# Shaping a minibinder against an Entamoeba TLDc protein

The starting design is a 63-residue, three-helix minibinder that sits on a loop-rich face of a TLDc domain-containing protein from Entamoeba.

Target sequence: MKVISFNQPQFLHYTDEKDRAERIVNILSNKDVLTLYDSNNSLLTSTTIFNYIQRERDVYFVAEDYNDNCFGCYVSKAPSYIGIGITDQHHYIFSCSLESDEINTFDYRIFTTSFYIPLGSSIIFSSPFAFVVDNQLNCSFSKDINVIYMKEHNSYCDVSKYFPYVEPPKSIPLKRIRFFTSHTIISDDVKK

Starting design: MTREEVEQNIEILRELLREHGINPDDYDSDIDFSFDELFSKDDLPETLVYLFYQNIRQLRALD

The predicted pose of the binder on its target:
């Protein structure tokens, strides 16, 4: 009978403070983050994305679909050259569905190209073994996502079931994509 | 990539190839794809064989 029930800060966080993508990245990074690129106010071109993210550290890509699912990936350093992929050992992909509100992360099983910004293509962002986004904000998933990524070290799992996956060559429309960095330099804000 | 990472990849890829009943010797060891080619196909066997030989080539380059 001694049950003490305290309501709710979770719902107030979603409605009152930060949007869902930013909060996911805050949790993943355990830091405040800076938006580098936002499809809501920037051109859907690979050149624009590259200009905003190149050489940045601790970069998070987040996609939102029209069902309010969020998913994305992390790299410790963005590419220095457009059209040239990077392999980053610290790379992972992640998902958060609206239903579970649980953030799931998936590490490499096989180290390979983490992501790149294509040149001369309708694709504006590529994590080639996970998902790509075109210049119409359509997302296609890689059939290799279940091979290249894993959830737990000692067991196979269908990574794709944690994402709004459709079998390639089908795609899903995205509502918005953003890139964030958690590499903020607070000491430079104190006058030099 | 380090030699240790490439060797780890090769070991994992051998097991995946075995699990899927794929013999890499049935393929051209010079197999190479662009990312656009890999992404657009439903060719898991070719993807695994490509990754396998790519890591073999990488290992030889690390001398």
């Amino acid at each position: 009978m001694k049950v003490i029930s305290f309501n709710q800060p979770q719902f107030l966080h979603y409605t009152d403070e930060k949007d869902r993508a930013e909060r996911i990245v805050n949790i993943l990074s355990n830091k405040d983050v800076l938006t580098l690129y936002d499809s809501n106010n920037s051109l859907l071109t690979s050149t624009t994305i590259f200009n905003y993210i190149q050489r940045e550290r601790d970069v998070y890509f987040v996609a939102e679909d029209y069902n309010d699912n969020c998913f994305g990936c992390y790299v410790s350093k963005a590419p220095s050259y457009i059209g040239i992929g990077i392999t980053d050992q610290h790379h992972y992909i992640f998902s958060c569905s609206l239903e579970s509100d649980e953030i799931n992360t998936f590490d490499y099983r096989i180290f390979t190209t983490s992501f790149y910004i294509p040149l001369g293509s309708s694709i504006i962002f590529s994590s080639p073994f996970a998902f790509v986004v075109d210049n119409q904000l359509n997302c296609s998933f890689s059939k290799d996502i279940n091979v290249i990524y894993m959830k737990e070290h000692n067991s196979y799992c269908d990574v794709s079931k944690y994402f709004p996956y459709v079998e390639p060559p089908k795609s899903i429309p995205l509502k918005r994509i953003r890139f964030f960095t958690s590499h903020t330099i607070i000491s430079d804000d104190v006058k030099k | 990539m380090t030699r240790e990472e490439v060797e780890q990849n090769i070991e994992i890829l051998r097991e995946l190839l075995r699990e899927h009943g794929i013999n890499p010797d049935d393929y051209d060891s010079d197999i190479d794809f662009s990312f656009d080619e890999l992404f657009s196909k439903d060719d898991l066997p070719e993807t695994l064989v490509y990754l396998f030989y790519q890591n073999i080539r990488q290992l030889r380059a690390l001398d």

The binder's first helix lies along the target loop carrying Arg109, Ile110 and Phe111. Its second helix sets Phe35 against target Tyr116, Leu38 against Phe129, and Phe39 against the strands carrying Val132 and Phe141. From the third helix, Thr47 reaches the target's Lys143 and Asp144.

Every structure here is a computer prediction, and every outcome is calculated from the modelled interface rather than measured. Each candidate mutates the current lead, the best design so far. Residues numbered up to 63 are the binder's, and higher numbers are the target's.

## 1. E5Q and Q8R

In the first helix, Glu5 rests against target Gln89 and Phe111, while Gln8 only grazes Phe111. Together, E5Q and Q8R are predicted to stabilize the complex, and this candidate becomes the current lead.

Gln5 stays against Phe111 and now hydrogen-bonds to Gln89, while the long Arg8 side chain bonds to the backbone of Arg109. These polar links probably secure the helix, though their separate contributions are unknown.

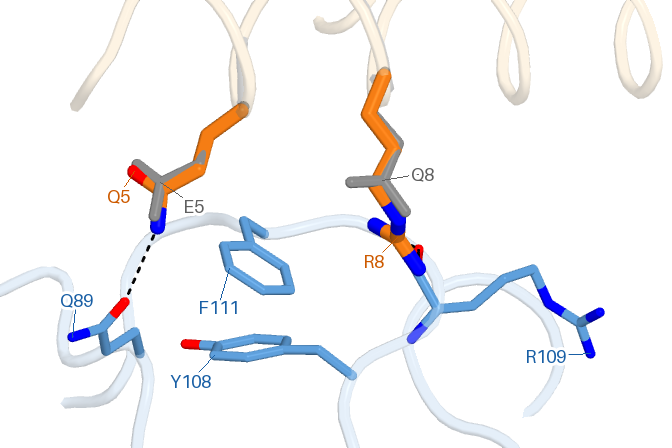
E5Q and Q8R near target Gln89, Arg109 and Phe111, with old side chains gray, new ones orange and target residues blue. Only one of the repeated predictions is pictured each time, with dashes for its possible hydrogen bonds; the text goes by what most predictions agree on, which may be fewer bonds.

## 2. F35N and L44S

Phe35 covers target Thr113, Tyr116 and Pro128, and Leu44, in the third helix, meets Val147. With F35N and L44S, predicted binding is greatly reduced.

The binder has no reliable placement. Both mutations trade a large nonpolar side chain for a small polar one, so lost packing at either site could be responsible.

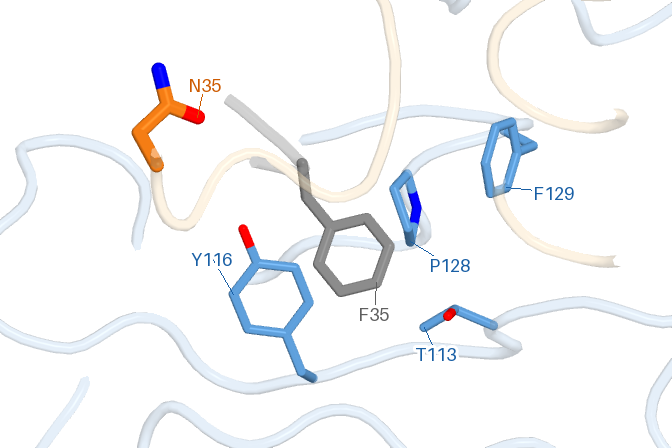
F35N laid onto the earlier design's pose, beside target Thr113, Tyr116 and Pro128.

## 3. Q5T and R8F

These mutations replace Gln5, which bonds to target Gln89 and touches Phe111, and Arg8, which bonds to the Arg109 backbone. The pair is predicted to destabilize the complex severely.

No dependable arrangement emerges. Phenylalanine cannot supply arginine's side-chain hydrogen bond, and threonine may be too short to reach Gln89.

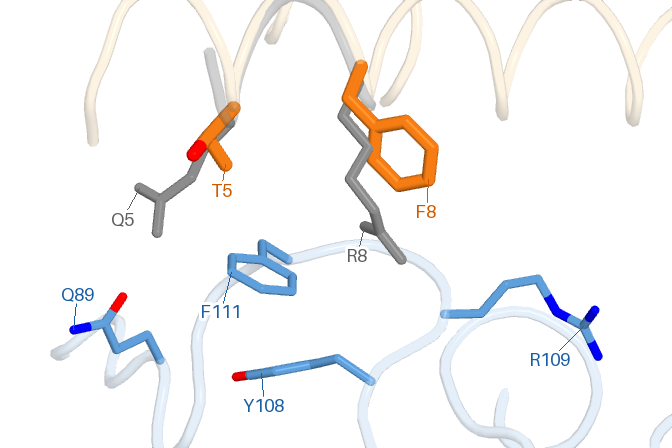
R8F and Q5T overlaid on the earlier pose, with target Gln89, Arg109 and Phe111.

## 4. L44N and L51H

Two third-helix leucines turn polar: Leu44, which contacts target Val147, and Leu51, which contacts Phe129. Predicted binding is reduced.

The binder's position is uncertain, so new contacts cannot be assigned. Asparagine and histidine are plausibly poorer partners for these nonpolar target side chains.

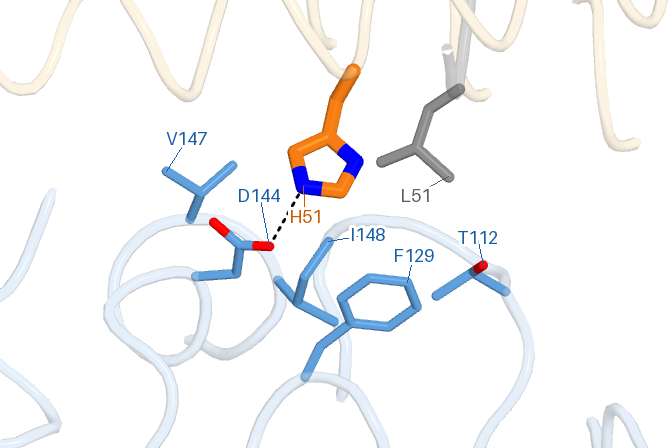
L51H among target Thr112, Phe129, Val147 and Ile148.

## 5. D42W and T47Y

Aromatic rings replace Asp42, a loop residue that brushes target Lys143, and Thr47, which hydrogen-bonds to Lys143 and leans on Asp144. The result is a large reduction in predicted binding.

The model cannot place this candidate with confidence. Tyrosine may be too large for threonine's niche, and tryptophan could add crowding nearby.

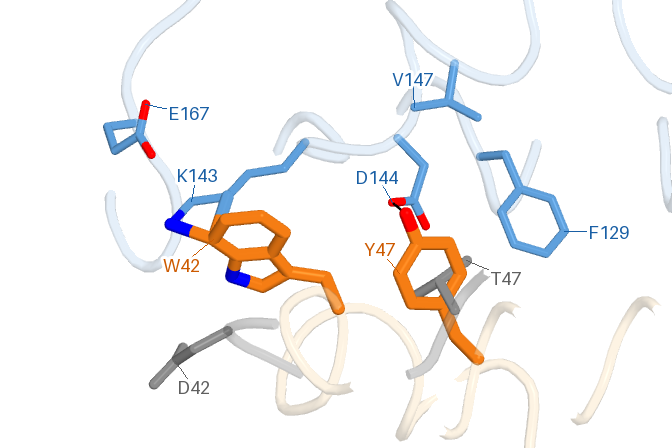
T47Y and D42W near target Phe129, Lys143 and Asp144.

## 6. M1V and T47N

Met1, at the binder's tip, makes only glancing contact with target Phe111, whereas Thr47 engages Lys143 and Asp144. Introducing M1V and T47N is predicted to destabilize the complex greatly.

No trustworthy pose results. Since Met1 touches so little, suspicion falls on Asn47, whose amide has a different reach and geometry from threonine's hydroxyl.

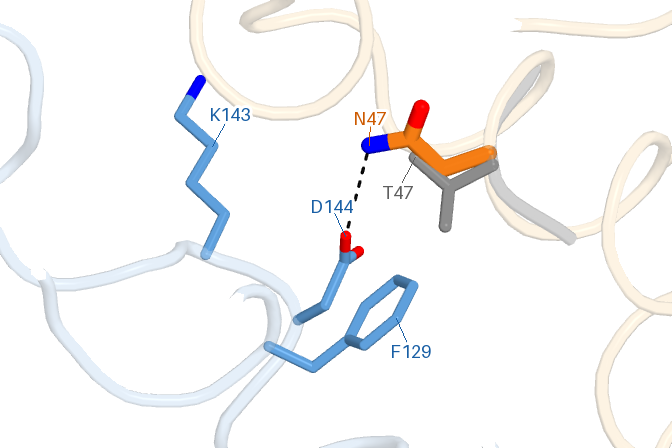
T47N beside target Phe129, Lys143 and Asp144.

## 7. E19K and D36E

Glu19, in the first helix, has no lasting target contact, and Asp36, in the second, hydrogen-bonds to Tyr116. E19K and D36E improve predicted binding, and both are carried forward.

Lys19 just reaches target Tyr156, and Glu36 skims Tyr116 and Ser121. The hydrogen bond to Tyr116 disappears, as does the one between Gln5 and Gln89, so the contacts do not explain the gain.

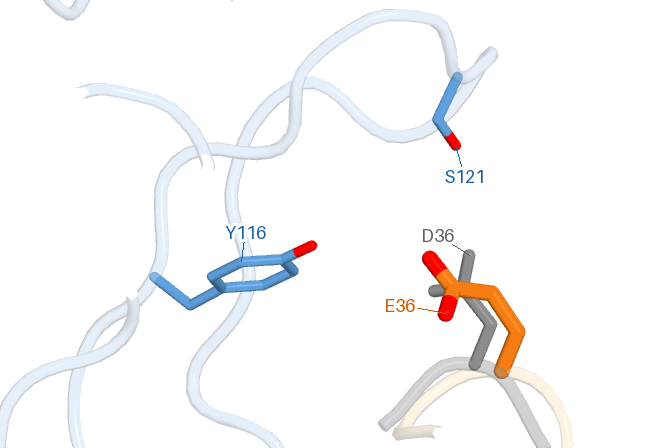
D36E with target Tyr116 and Ser121.

## 8. L16D and L44T

Leu16, in the first helix, lies against target Arg109 and Ile110, and Leu44 against Val147. When they become aspartate and threonine, predicted binding drops steeply.

The binding geometry is unresolved. Burying a charge beside Ile110 is probably costly, and threonine offers Val147 less nonpolar surface.

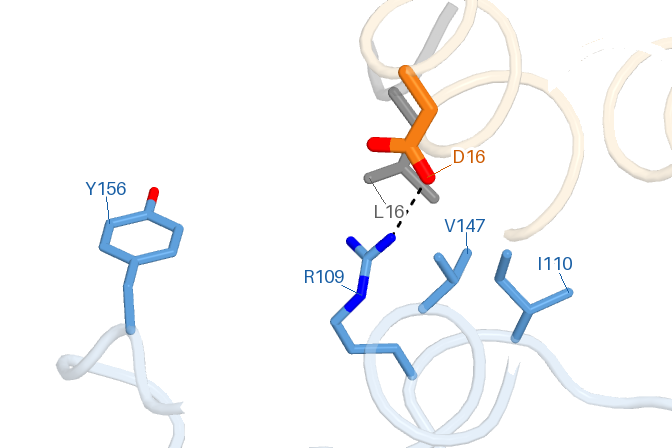
L16D near target Arg109, Ile110 and Tyr156.

## 9. L16D and F35N

The same mutation of Leu16, beside target Arg109 and Ile110, now accompanies one of Phe35, which spans Thr113, Tyr116, Pro128 and Phe129. This combination is predicted to destabilize the complex strongly.

Asp16 forms a salt bridge with Arg109, but Asn35 finds no consistent partner. The binder shifts, gaining first-helix contacts while Leu38 leaves Phe129 and Phe39 leaves Val132 and Phe141. The salt bridge apparently cannot repay the lost packing.

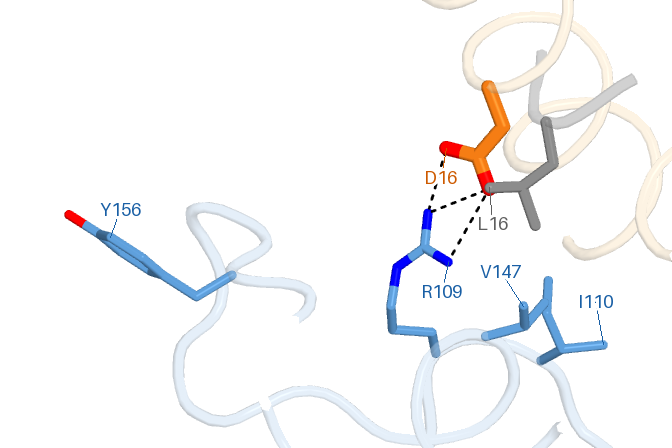
L16D with target Arg109, Ile110, Val147 and Tyr156.

## 10. F35L and D42A

Here leucine replaces Phe35 on the target patch around Tyr116, and alanine replaces Asp42 at the fringe of Lys143. Predicted binding is greatly improved, making this the current lead.

Leu35 keeps contact with Thr113 and Tyr116, and the backbone of Ala42 hydrogen-bonds to Lys143. Elsewhere, Gln5 regains its bond to Gln89 and Arg8 engages the Arg109 backbone and Phe111, although Thr47 loses a bond to Asp144. The smaller side chains may let the whole binder seat better, but neither can be credited alone.

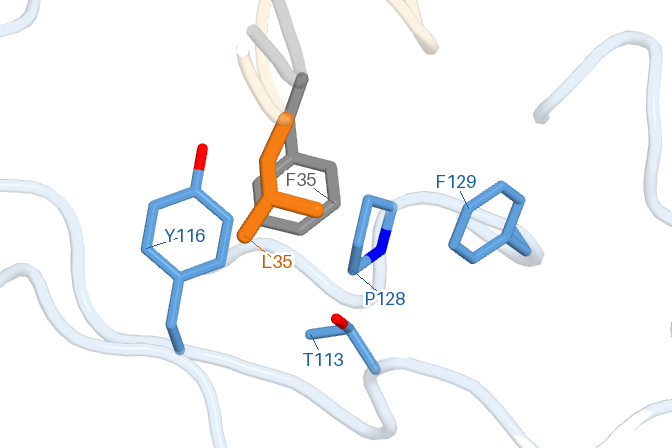
F35L against target Thr113, Tyr116, Pro128 and Phe129.

## 11. R8V and A42D

Arg8 bonds to the target's Arg109 backbone and lies on Phe111, while Ala42 bonds through its own backbone to Lys143. Installing valine at 8 and restoring aspartate at 42 sharply reduces predicted binding.

Val8 loses touch with the target, and Asp42 only brushes Lys143. As the binder moves, Asn9, Ile12 and Leu38 also lose contacts. Valine lacks arginine's reach, and aspartate may undo the loop's closer fit.

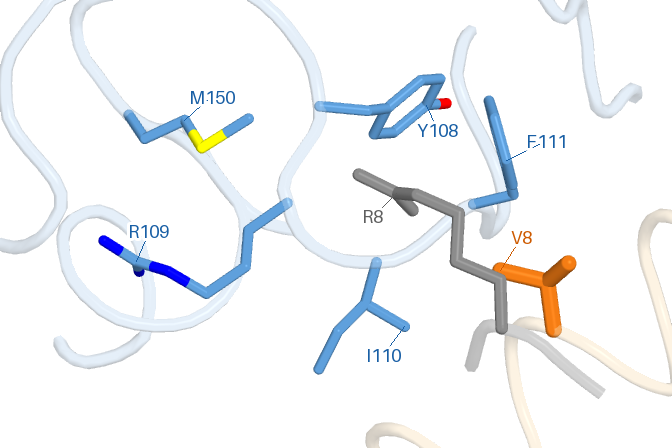
R8V near target Arg109, Ile110 and Phe111.

## 12. L16Y and T47K

Larger side chains replace Leu16, now against target Ile110 and Tyr156, and Thr47, beside Lys143 and Asp144. The complex is predicted to be much less stable.

Tyr16 contacts Val147 instead, and Lys47 makes a salt bridge with Asp144 but no bond to Lys143. Glu36 and Leu44 gain contacts, while Met1, Gln5 and Arg8 lose some. The added bulk may pry the start of the binder away.

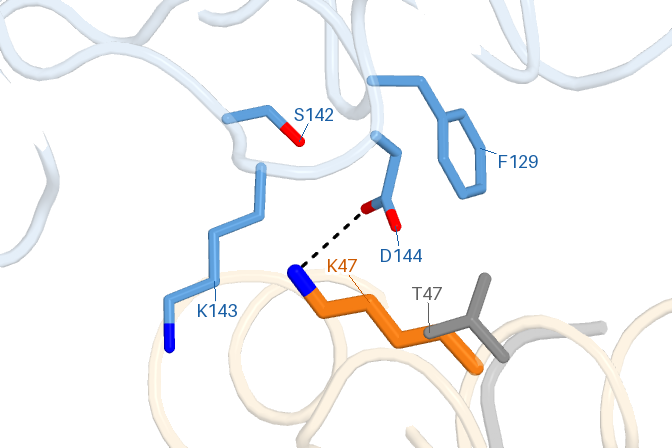
T47K with target Ser142, Lys143 and Asp144.

## 13. L38M and L51M

Leu38 rests on target Phe129 and bonds through its backbone to Lys143, while Leu51 lightly touches Thr112, Phe129 and Ile148. Changing both to methionine is predicted to destabilize the complex.

Met38 keeps the same contacts, and Met51 sits more firmly against Thr112 and Ile148, so the contacts offer no clear explanation. The cost of ordering flexible methionines is one possibility.

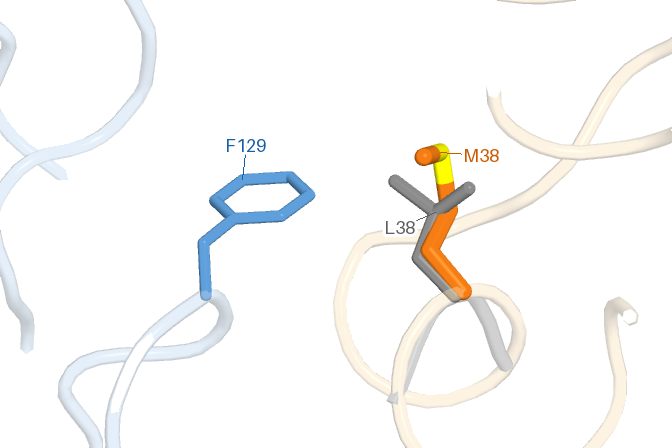
L38M beside target Phe129.

## 14. L35D and D43T

Leu35 lies on target Thr113 and Tyr116, and the loop residue Asp43 scarcely meets Lys143. After L35D and D43T, predicted binding is essentially unchanged, and the current lead stays.

Asp35 hydrogen-bonds to Thr113 and also contacts Tyr116 and Pro128, while Lys19 settles against Tyr156. Position 35 apparently need not be hydrophobic, perhaps because a hydrogen bond can offset the loss of nonpolar surface.

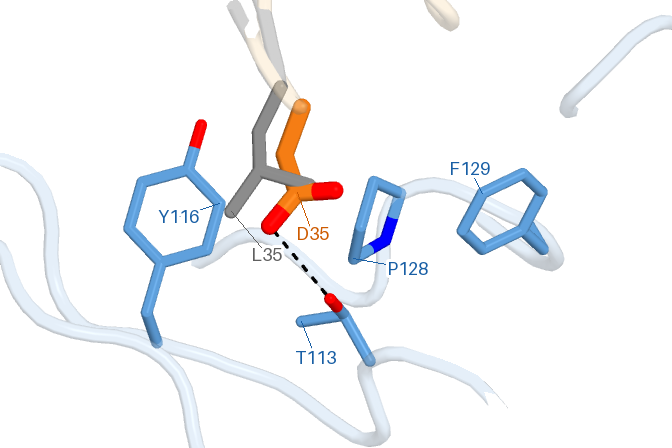
L35D among target Thr113, Tyr116 and Pro128.

## 15. T47N and L48M

Both mutations fall in the third helix, where Thr47 bonds to target Lys143 and Leu48 grazes Val147. They reduce predicted binding by a wide margin.

Asn47 bonds to Asp144 instead, and Met48 presses against Val147. The binder shifts, adding third-helix contacts as Leu35 leaves Thr113 and Tyr116 and Leu38 leaves Phe129. One helix seems to gain at its neighbor's expense.

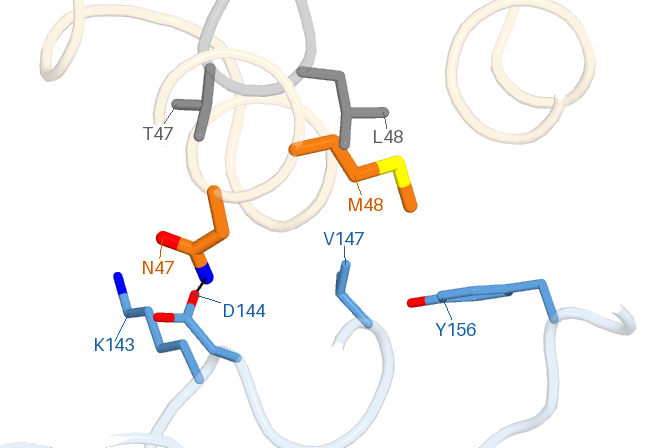
T47N and L48M near target Lys143, Asp144 and Val147, with the old binder laid onto the new pose.

## 16. L35R and L44E

Charged residues replace Leu35, on target Thr113 and Tyr116, and Leu44, on Val147. Severe destabilization of the complex is predicted.

No convincing pose is found. Because position 35 can accept aspartate, being charged is not enough to explain a problem there. Arginine's size or positive sign may matter, or glutamate may suit Val147 poorly.

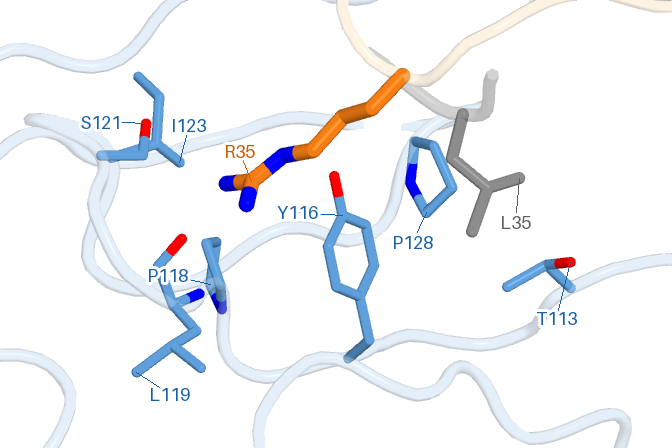
L35R superimposed on the earlier pose, near target Thr113, Tyr116 and Pro128.

## 17. E36R and F39L

In the second helix, Glu36 skims target Tyr116, while Phe39 nestles among Pro128, Val132, Ser140, Phe141 and Ser142. With E36R and F39L, predicted binding is heavily reduced.

Neither new residue holds a target contact, and Leu35 and Leu38 lose their packing too. The phenylalanine ring probably anchors this helix, though the charge reversal at 36 may contribute.

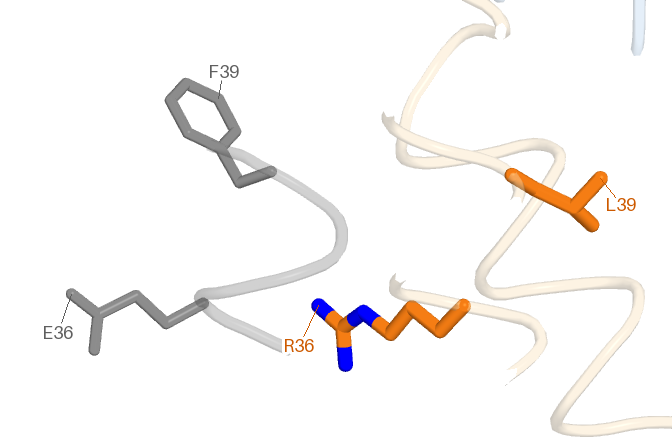
F39L and E36R, with the old binder laid onto the new pose and no target residue near enough to draw.

## The final design

The best design is candidate 10, which carries E5Q, Q8R, E19K, F35L, D36E and D42A. Its predicted binding is greatly improved over the start, and its interface is modelled with confidence.

Final sequence: MTREQVERNIEILRELLRKHGINPDDYDSDIDFSLEELFSKADLPETLVYLFYQNIRQLRALD

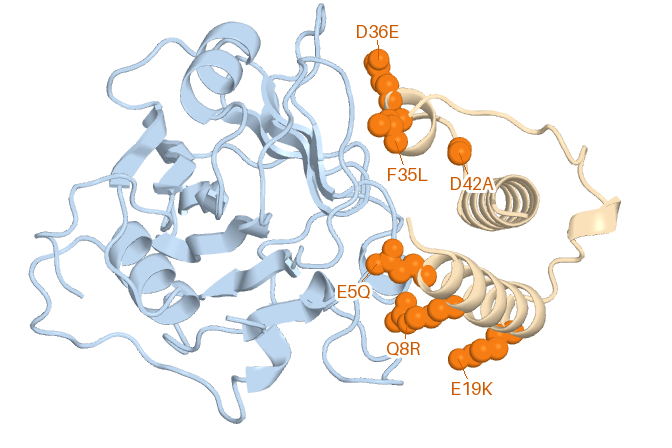
The whole final complex, with the target pale blue, the binder pale orange and side chains that differ from the start as orange spheres.

## What this target wants

The predictions favor a binder that keeps all three helices seated at once. Because the mutations come in pairs, preferences at single positions are inferences.

In the first helix, they favor long hydrogen-bonding side chains: Gln5 for target Gln89, and Arg8 for the Arg109 backbone. Asn9 bonds to the Phe111 backbone, and nonpolar Ile12, Leu13 and Leu16 cover Ile110, though of these four only Leu16 is varied.

In the second helix, they favor aromatic Phe39 against the target strands and Leu38 on Phe129. Position 35 is more forgiving, with leucine and aspartate both fitting. Beyond it, the preferred residues are a small Ala42 and a compact, hydroxyl-bearing Thr47 at target Lys143, with hydrophobic Leu44 on Val147.

The predictions disfavor nonpolar replacements at 8, aspartate or tyrosine at 16, loss of the ring at 39, polar residues at 44, and larger residues at 47. They also warn against gaining a salt bridge or a local contact at the price of packing elsewhere.